# Antibody recognition of a Halorubrum helix-turn-helix protein

The target was a helix-turn-helix type 11 domain-containing protein from Halorubrum: MTDDNRERSDDGTYSETVTPEDVLALFTDAEPRTATEVADELGIVRRTALSKLNELADEDRIHKKKVGGRAVVWWVSGNDE

The starting antibody Fv, numbered sequentially along each chain, was: VH: EVQLVESGGGLVQPGGSLRLSCAASGFTGSRSFTHWVRQAPGKGLEWVASISDRSGITSYADSVKGRFTISADTSKNTAYLQMNSLRAEDTAVYYCARRTITRVSDDTIKIREYWGQGTLVTVSS VL: DIQMTQSPSSLSASVGDRVTITCRASQSLSNNRLAWYQQKPGKAPKLLIYSVSNLQSGVPSRFSGSRSGTDFTLTISSLQPEDFATYYCQQSYNLLLWTFGQGTKVELK

The predicted pose of the binder on its target:
């Protein structure tokens, strides 16, 4: 079957801009996550995930810590365990 | 052809358990989220639970928290809804829906949404 | 928690009528992730409109959506025989959390 991408037409697809609320939704437990993990989960580029994570941290909605080298993690605490 | 097929519904007594399956076929390599939505006889749609199929991150409606568990097995391309401590008000057709996502640009994703045809759960003494 | 209150719960209409269905959010939504679904008896819901006003591919142009504050409206400009169905608004706060309105049944007068 040569039309293996027939379902790639605009039929049945739509676009959304990923929001900080989509990022925050990934933090349902206290597990720390990296910008790469968030980007991979949401299908966005790392720098966009990083921007939204920093926005959330700047608003005190999540925590941020440098854990070695260039590695940074984000997490939520306490009440989401 | 892409398909979602729900299974595992049936008749169960109050306090009992059932496990529903949402088997997906024809999907290729995309990130996805699976959602369970139920509809009681003659009533509207009610969202029940969601999971990120790849990472297992979940969300639940308040009406089912602590009783239902959503899970996914990516090797079988199947999501599950384990329903415990069933009550009469859980009687419904249970639909699964899946959203697959692909990147369009730095912050924009393209979503394709699929629905199964539902499986009936009846909770009755 | 955002609740979606949909009205009317049912309506009777004739082919050719203009039909308007309203959905109200319990609080202001920071995003535009309000969708409209059509459901026929025995079938799964079908997405009609996403992001308030964008028609899903393959949906006829007689369907339109709009927003005013916390009120969202689905309009069918000229009802067709295939449009007798139940309609739901749906809010997607994030990729993991959905809320449906109670539904509006559109019946033949």
């Amino acid at each position: 079957m040569t039309d293996d991408n027939r379902e790639r037409s605009d039929d049945g697809t739509y676009s959304e801009t990923v929001t900080p609320e989509d990022v925050l939704a990934l933090f349902t437990d206290a597990e720390p996550r990296t910008a790469t993990e968030v980007a991979d989960e949401l299908g966005i580029v790392r720098r966009t995930a990083l921007s939204k994570l920093n926005e959330l941290a700047d608003e005190d909605r999540i925590h941020k810590k440098k854990v070695g080298g260039r590695a940074v993690v984000w997490w939520v605490s306490g009440n989401d365990e | 052809e892409v398909q979602l097929v729900e299974s595992g519904g049936g008749l169960v007594q109050p306090g009992g358990s059932l496990r529903l399956s949402c088997a997906a076929s024809g999907f290729t390599g995309s990130r996805s989220f699976t959602h369970w939505v139920r509809q009681a006889p003659g009533k509207g749609l009610e969202w029940v639970a969601s999971i990120s199929d790849r990472s297992g991150i979940t969300s639940y409606a308040d009406s089912v928290k602590g009783r239902f568990t959503i899970s996914a097995d990516t090797s079988k391309n199947t999501a599950y809804l384990q329903m415990n401590s069933l009550r009469a008000e859980d009687t419904a057709v249970y639909y699964c829906a899946r959203r697959t996502i692909t990147r369009v640009s730095d912050d924009t994703i393209k979503i394709r949404e699929y629905w199964g045809q539902g499986t009936l759960v009846t909770v009755s003494s | 928690d955002i609740q979606m209150t949909q009205s009317p719960s049912s309506l009777s209409a004739s082919v050719g009528d203009r039909v308007t269905i309203t959905c109200r959010a319990s609080q202001s939504l920071s995003n535009n992730r309000l969708a409209w679904y059509q459901q026929k008896p025995g079938k799964a819901p079908k997405l009609l409109i996403y992001s308030v006003s964008n028609l899903q591919s393959g949906v006829p142009s007689r369907f339109s959506g709009s927003r005013s504050g916390t009120d969202f409206t689905l309009t069918i400009s000229s009802l067709q025989p295939e449009d007798f169905a139940t309609y739901y608004c749906q809010q997607s706060y994030n990729l993991l959390l959905w809320t449906f309105g109670q539904g509006t049944k559109v019946e033949l007068k």

All structures and binding effects described here were computed, not measured.

## Step 1. Heavy-chain S52E, D107E and I109V

The heavy-chain S52E/D107E/I109V variant showed reduced predicted binding to the target. Heavy-chain S52 had hydrogen-bonded to target E41, and glutamate put a like charge there instead. Heavy-chain E107 gained a salt bridge to target K52, while V109 stopped packing against target E16. Repulsion at target E41 was a plausible cause, although the changes were not separated. The starting design remained the current lead.

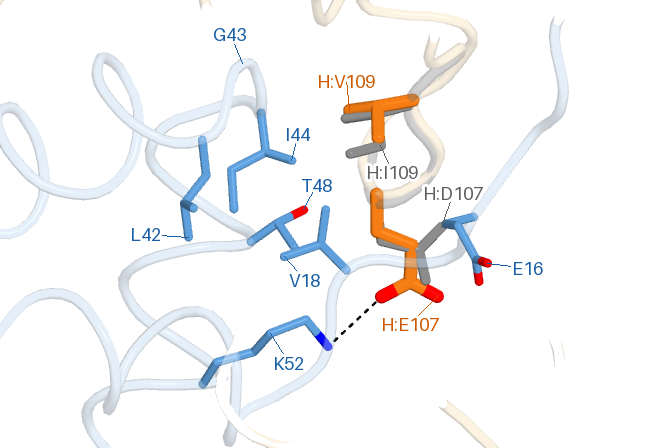
Heavy-chain I109V and D107E near target E16, V18, T48 and K52, with old side chains gray, new ones orange and target residues blue. These views use one predicted model apiece and draw its polar contacts as dashes; a bond that most other predictions lack is treated as absent in the text.

## Step 2. Light-chain R33L and Y50F

For the light-chain R33L/Y50F variant, the predicted strength of binding shrank. Light-chain R33 had formed salt bridges with target E16 and D22 and a hydrogen bond to the target T17 backbone; leucine merely rested against E16. Light-chain F50 still contacted target Y14, so the missing arginine seemed the likelier cause. Both changes were dropped.

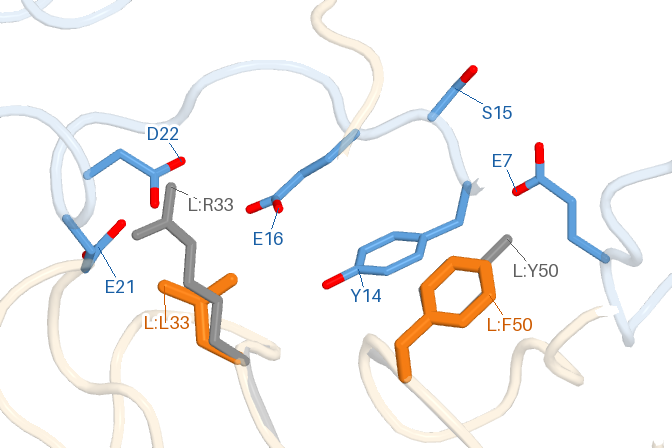
Light-chain R33L and Y50F near target Y14, E16 and D22, with the old binder laid onto the new pose.

## Step 3. Heavy-chain F33N, I57L and I109W

The heavy chain received F33N, I57L and I109W, and the predicted outcome for binding was a decline. The tryptophan reached target D22, L42 and I44, but leucine gave up the packing against target L26 and T28, and asparagine found no lasting partner. Heavy-chain R31 also lost its hold on target D40. The losses apparently outweighed the added contact, and the set was discarded.

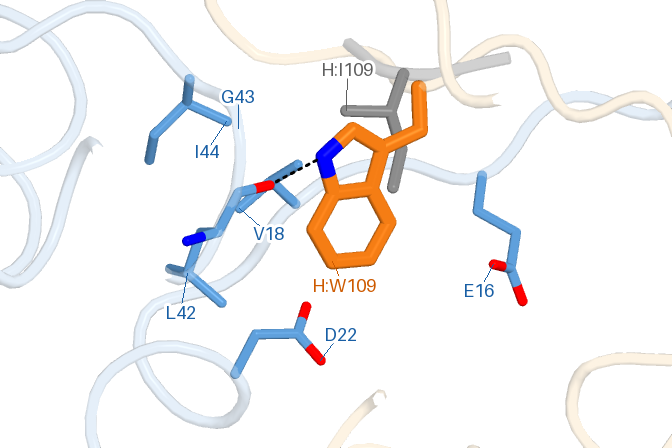
Heavy-chain I109W among target V18, D22, L42 and I44.

## Step 4. Heavy-chain F33I and D106E, light-chain L95A

The variant with heavy-chain F33I and D106E and light-chain L95A showed essentially unchanged predicted binding. Heavy-chain E106 kept contact with target T48 but lost V45 and R47, light-chain A95 let go of target D22, and heavy-chain I33 had no regular partner. New interactions, including a salt bridge from heavy-chain D107 to target K52, may have compensated. The current lead stood.

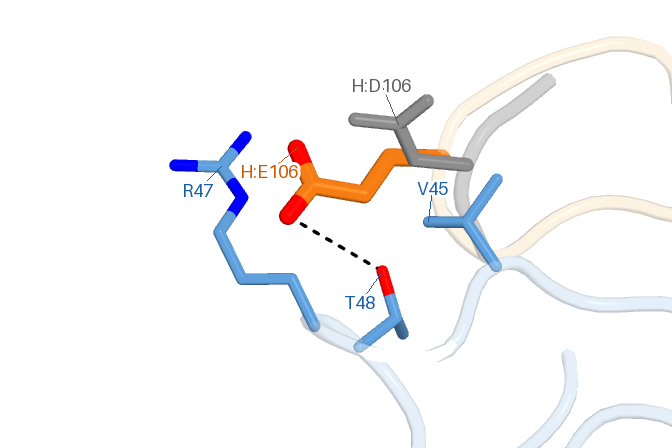
Heavy-chain D106E beside target V45, R47 and T48.

## Step 5. Heavy-chain F33L, I101T and V104A

For the heavy-chain F33L/I101T/V104A variant, the computed strength of binding persisted. Heavy-chain I101 had packed against target L42, which threonine only grazed, and neither L33 nor A104 engaged the target steadily. Heavy-chain I57 lost its packing, while light-chain S30 and N31 picked up target E21, perhaps an even trade. Nothing was carried forward.

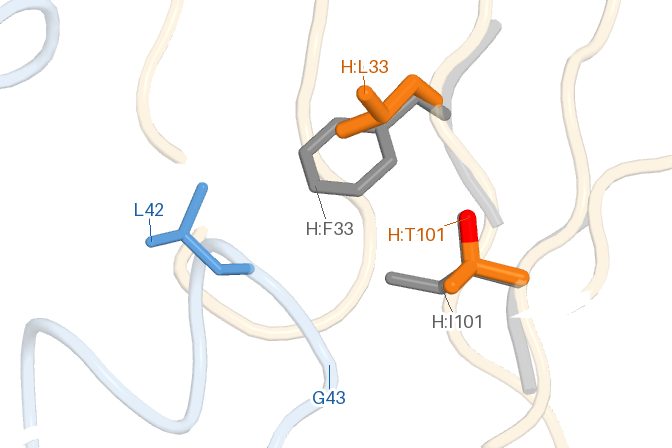
Heavy-chain I101T and F33L with target L42 and G43, the old binder superimposed on the new pose.

## Step 6. Heavy-chain R103P

A single change was made, heavy-chain R103P, and the predicted outcome was an improvement. Arginine had lain against target V45, whereas proline settled against target G43. That modest exchange did not explain the gain. Proline restricts backbone motion, so it may have steadied the long CDR-H3 loop in a suitable shape. This variant became the current lead.

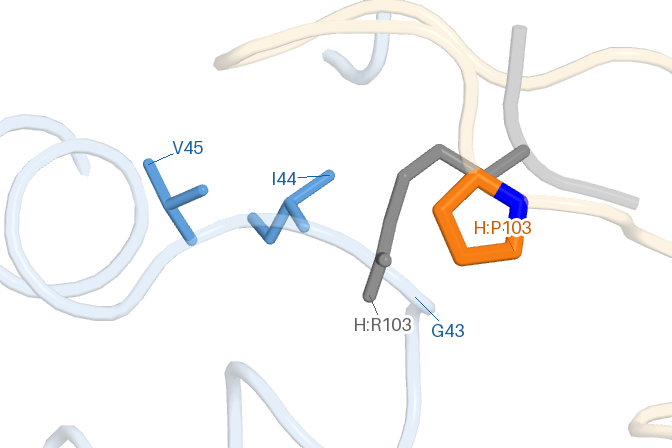
Heavy-chain R103P beside target G43, I44 and V45.

## Step 7. Heavy-chain I109V, light-chain L95M and L96I

The variant with heavy-chain I109V and light-chain L95M and L96I showed about the same predicted binding as the current lead. Valine retained the backbone hydrogen bond to target E16 and the contact with V18, but no longer packed against E16. Methionine added contact with target L42, and light-chain I96 stayed on target A25. These conservative hydrophobic changes were tolerated together but not adopted.

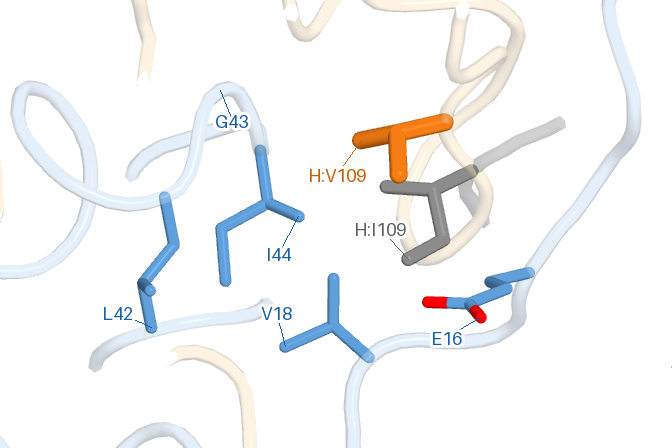
Heavy-chain I109V near target E16, V18 and L42.

## Step 8. Heavy-chain I111F, light-chain S30N

With heavy-chain I111F and light-chain S30N, predicted binding weakened. Phenylalanine preserved the isoleucine's contacts with target Y14 and E16, but nearby heavy-chain I109 lost its packing against E16. The light-chain change removed only a marginal contact with target E21. The larger ring may have disturbed the local fit, although the evidence was thin. Neither change was kept.

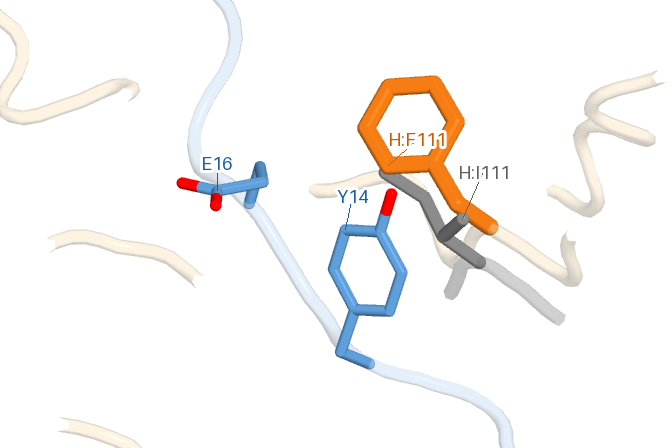
Heavy-chain I111F with target Y14 and E16.

## Step 9. Heavy-chain D107K

The heavy chain received D107K, and the computed outcome was a decline in binding. Lysine, like aspartate, packed against target T17 and T48 and shared a backbone hydrogen bond with target V18, so direct contacts offered no explanation. A positive charge near target K52 may have been unfavorable. Aspartate was retained.

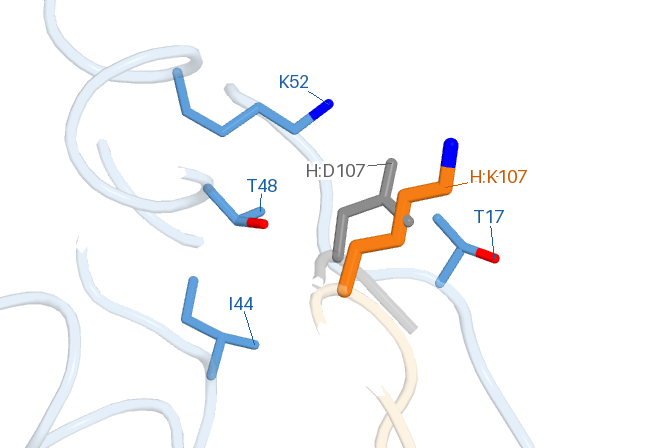
Heavy-chain D107K near target T17, T48 and K52.

## Step 10. Heavy-chain F33W, I57L and I111Y

The heavy-chain F33W/I57L/I111Y variant showed reduced modelled binding. Tryptophan gained a hydrogen bond to target E41 and contact with L42, while the other two positions kept their partners. However, heavy-chain D106, D107 and I109 lost packing against target V45, T17 and E16, respectively. Added bulk may have shifted CDR-H3, though no single change could be blamed. The current lead stayed in place.

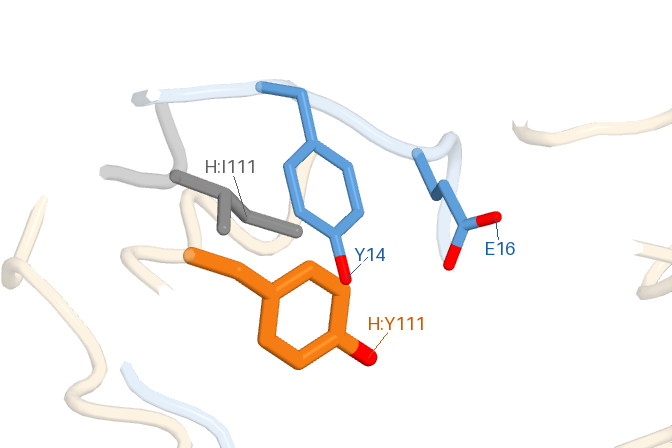
Heavy-chain I111Y with target Y14 and E16.

## Step 11. Heavy-chain E113F, light-chain N32D and S51D

For the variant with heavy-chain E113F and light-chain N32D and S51D, the predicted strength of binding grew. In the current lead, heavy-chain E113 had only brushed target Y14. Phenylalanine packed against target D11, G12 and Y14 and formed backbone hydrogen bonds with D11 and G12, while heavy-chain Y114 and W115 engaged target S9 to D11. Replacing a carboxylate with a ring plausibly let this acidic segment approach.

Light-chain D32 made no steady contact, and D51 exchanged a hydrogen bond to target E16 for a close like charge. The heavy-chain change thus looked the likeliest contributor, though it was not isolated. All three entered the current lead.

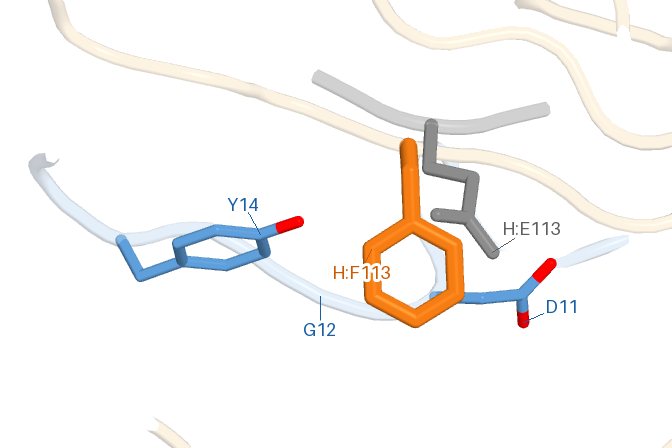
Heavy-chain E113F beside target D11, G12 and Y14.

## Step 12. Heavy-chain I111N and Y114R

The changes were heavy-chain I111N and Y114R, and the predicted outcome was a decline. Asparagine replaced packing against target E16 with a hydrogen bond, which may not have repaid the cost of removing water from a polar group. Arginine bonded to the target D11 backbone but abandoned S9 and D10. Heavy-chain D106 also lost target V45. The pair was rejected.

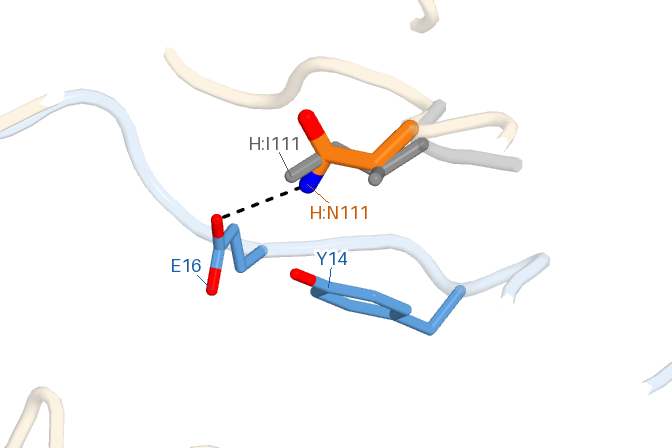
Heavy-chain I111N with target Y14 and E16.

## Step 13. Heavy-chain G29F

The heavy-chain G29F variant showed reduced predicted binding. Neither residue made lasting contact with the target, although heavy-chain Y114 and W115 lost packing against target S9 and D11. Any effect was presumably indirect: glycine permits backbone shapes that phenylalanine disfavors, and CDR-H1 may have needed one. Glycine stayed.

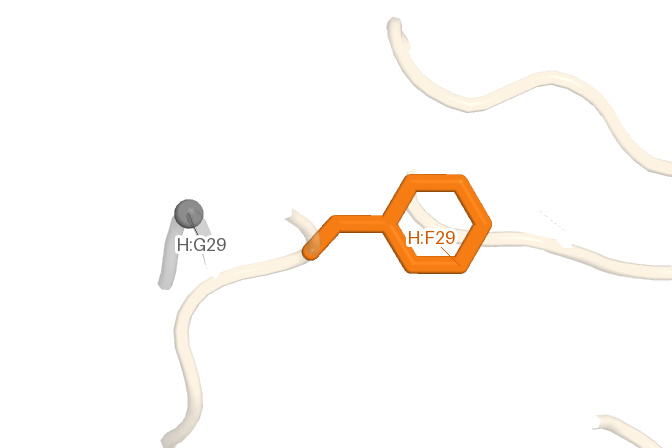
Heavy-chain G29F, with no target residue close enough to be drawn.

## Step 14. Heavy-chain F33Y and S52T, light-chain D51S

With heavy-chain F33Y and S52T and light-chain D51S, the computed strength of binding shrank. Tyrosine bonded to the target E41 backbone, threonine added packing against E41, and serine removed the like charge beside target E16. Yet heavy-chain F113 and Y114 lost contacts with target D11, G12 and S9. Those losses may have outweighed the attractive local chemistry, and the current lead was kept.

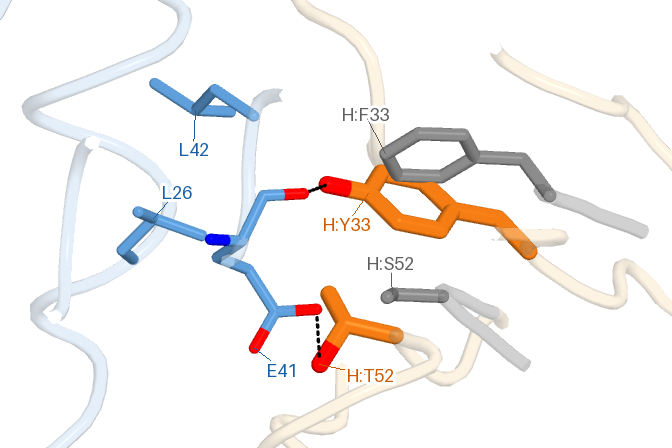
Heavy-chain S52T and F33Y near target L26, E41 and L42.

## Step 15. Heavy-chain I109D

The heavy chain received I109D, and the predicted outcome was a steep decline. Isoleucine had nestled against target E16, V18 and G43. The variant could not be placed reliably on the target, so its contacts were unknown. A carboxylate was probably ill suited to a partly hydrophobic site bordered by a glutamate. The change was discarded.

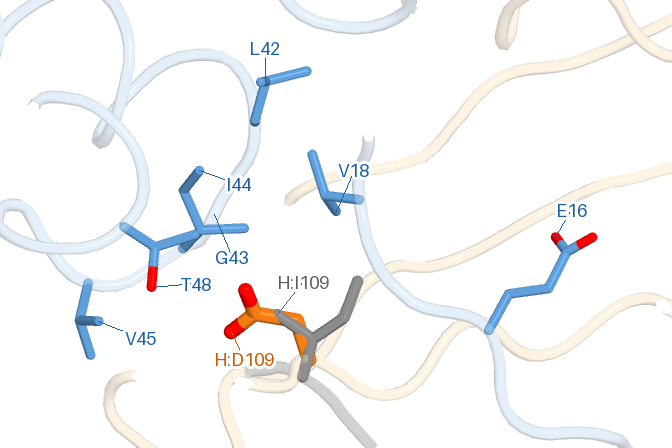
Heavy-chain I109D with target E16, V18, L42 and G43.

## Step 16. Heavy-chain F113H

The heavy-chain F113H variant showed weaker predicted binding. Histidine only skimmed target Y14 and lost the contacts with D11 and G12, while heavy-chain Y114 and W115 lost interactions with target S9 to D11. This lone change supported the inference from step 11 that a nonpolar ring helped hold that segment. Phenylalanine remained.

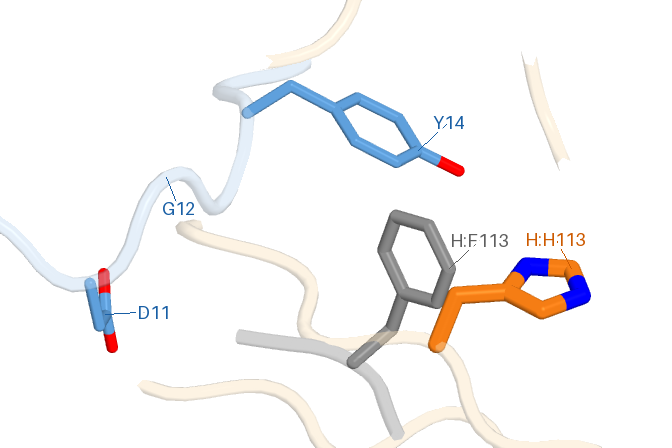
Heavy-chain F113H beside target D11, G12 and Y14.

## Step 17. Heavy-chain F33Y, S52T and I101L

For the heavy-chain F33Y/S52T/I101L variant, predicted binding strength held roughly level. Tyrosine and threonine again engaged target E41, joined by heavy-chain D53 and R54. Leucine, like the isoleucine in the current lead, scarcely reached target L42. The extra contacts around target E41 brought no net advantage in this combination, which was set aside.

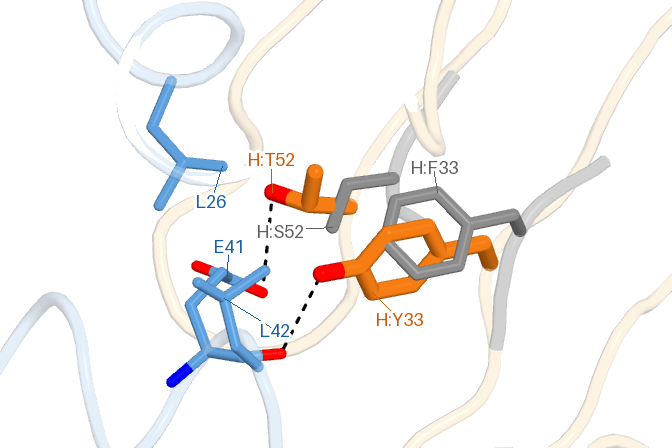
Heavy-chain S52T and F33Y with target L26, E41 and L42.

## Step 18. Heavy-chain S52T and K110N

The heavy chain received S52T and K110N, and the predicted outcome was an improvement. Threonine kept the hydrogen bond to target E41 and added packing, while heavy-chain R54 and S55 gained bonds to target E41 and E37. Asparagine stayed against target T13 and added a hydrogen bond to S15. Some CDR-H3 contacts lapsed, including the backbone bond from heavy-chain F113 to target D11. Earlier combinations containing S52T had brought no gain, which hinted at a role for K110N without isolating it. Both were kept.

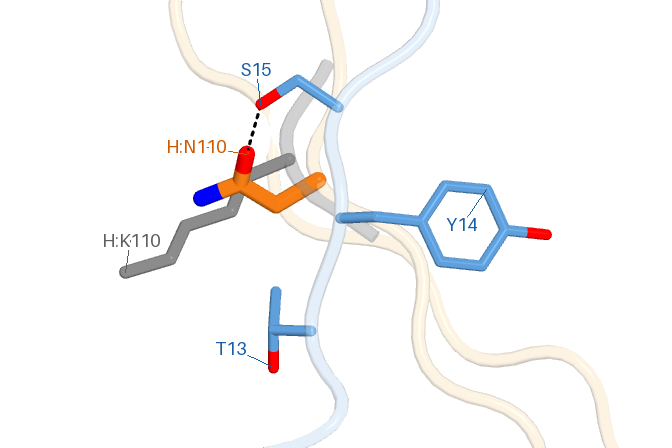
Heavy-chain K110N beside target T13, Y14 and S15.

## The resulting design and the target's preferences

The best design came from step 18 and was predicted to bind far better than the start. It carried heavy-chain S52T, R103P, K110N and E113F with light-chain N32D and S51D.

Its sequence was: VH: EVQLVESGGGLVQPGGSLRLSCAASGFTGSRSFTHWVRQAPGKGLEWVASITDRSGITSYADSVKGRFTISADTSKNTAYLQMNSLRAEDTAVYYCARRTITPVSDDTINIRFYWGQGTLVTVSS VL: DIQMTQSPSSLSASVGDRVTITCRASQSLSNDRLAWYQQKPGKAPKLLIYDVSNLQSGVPSRFSGSRSGTDFTLTISSLQPEDFATYYCQQSYNLLLWTFGQGTKVELK

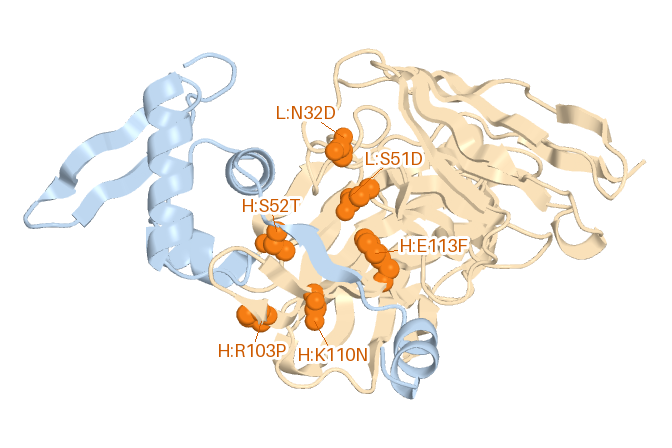
The whole final complex, with the target pale blue, the binder pale orange and side chains differing from the start as orange spheres.

The predictions favored a CDR-H3 whose backbone paired with the target, through heavy-chain D107, I109 and I111 against target V18, E16 and Y14. Heavy-chain position 109 suited a branched aliphatic side chain: valine was tolerated in one combination, whereas aspartate caused the largest predicted loss. Isoleucine also appeared preferable at heavy-chain 111, although its aromatic and polar replacements were tested only alongside other changes.

Elsewhere in the heavy chain, single changes favored proline over arginine at 103, aspartate over lysine at 107, glycine over phenylalanine at 29, and phenylalanine over histidine at 113, even though F113 lacked steady target contacts in the final model.

Around the target's acidic residues, the favored designs offered positive or neutral polar partners: light-chain R33 for target E16 and D22, heavy-chain R31 and R54 for target D40, and a small hydroxyl side chain at heavy-chain 52 for target E41. The predictions generally discouraged placing carboxylates against these acids, with light-chain D51 a tolerated exception, and adding bulk that won new contacts at the expense of established ones.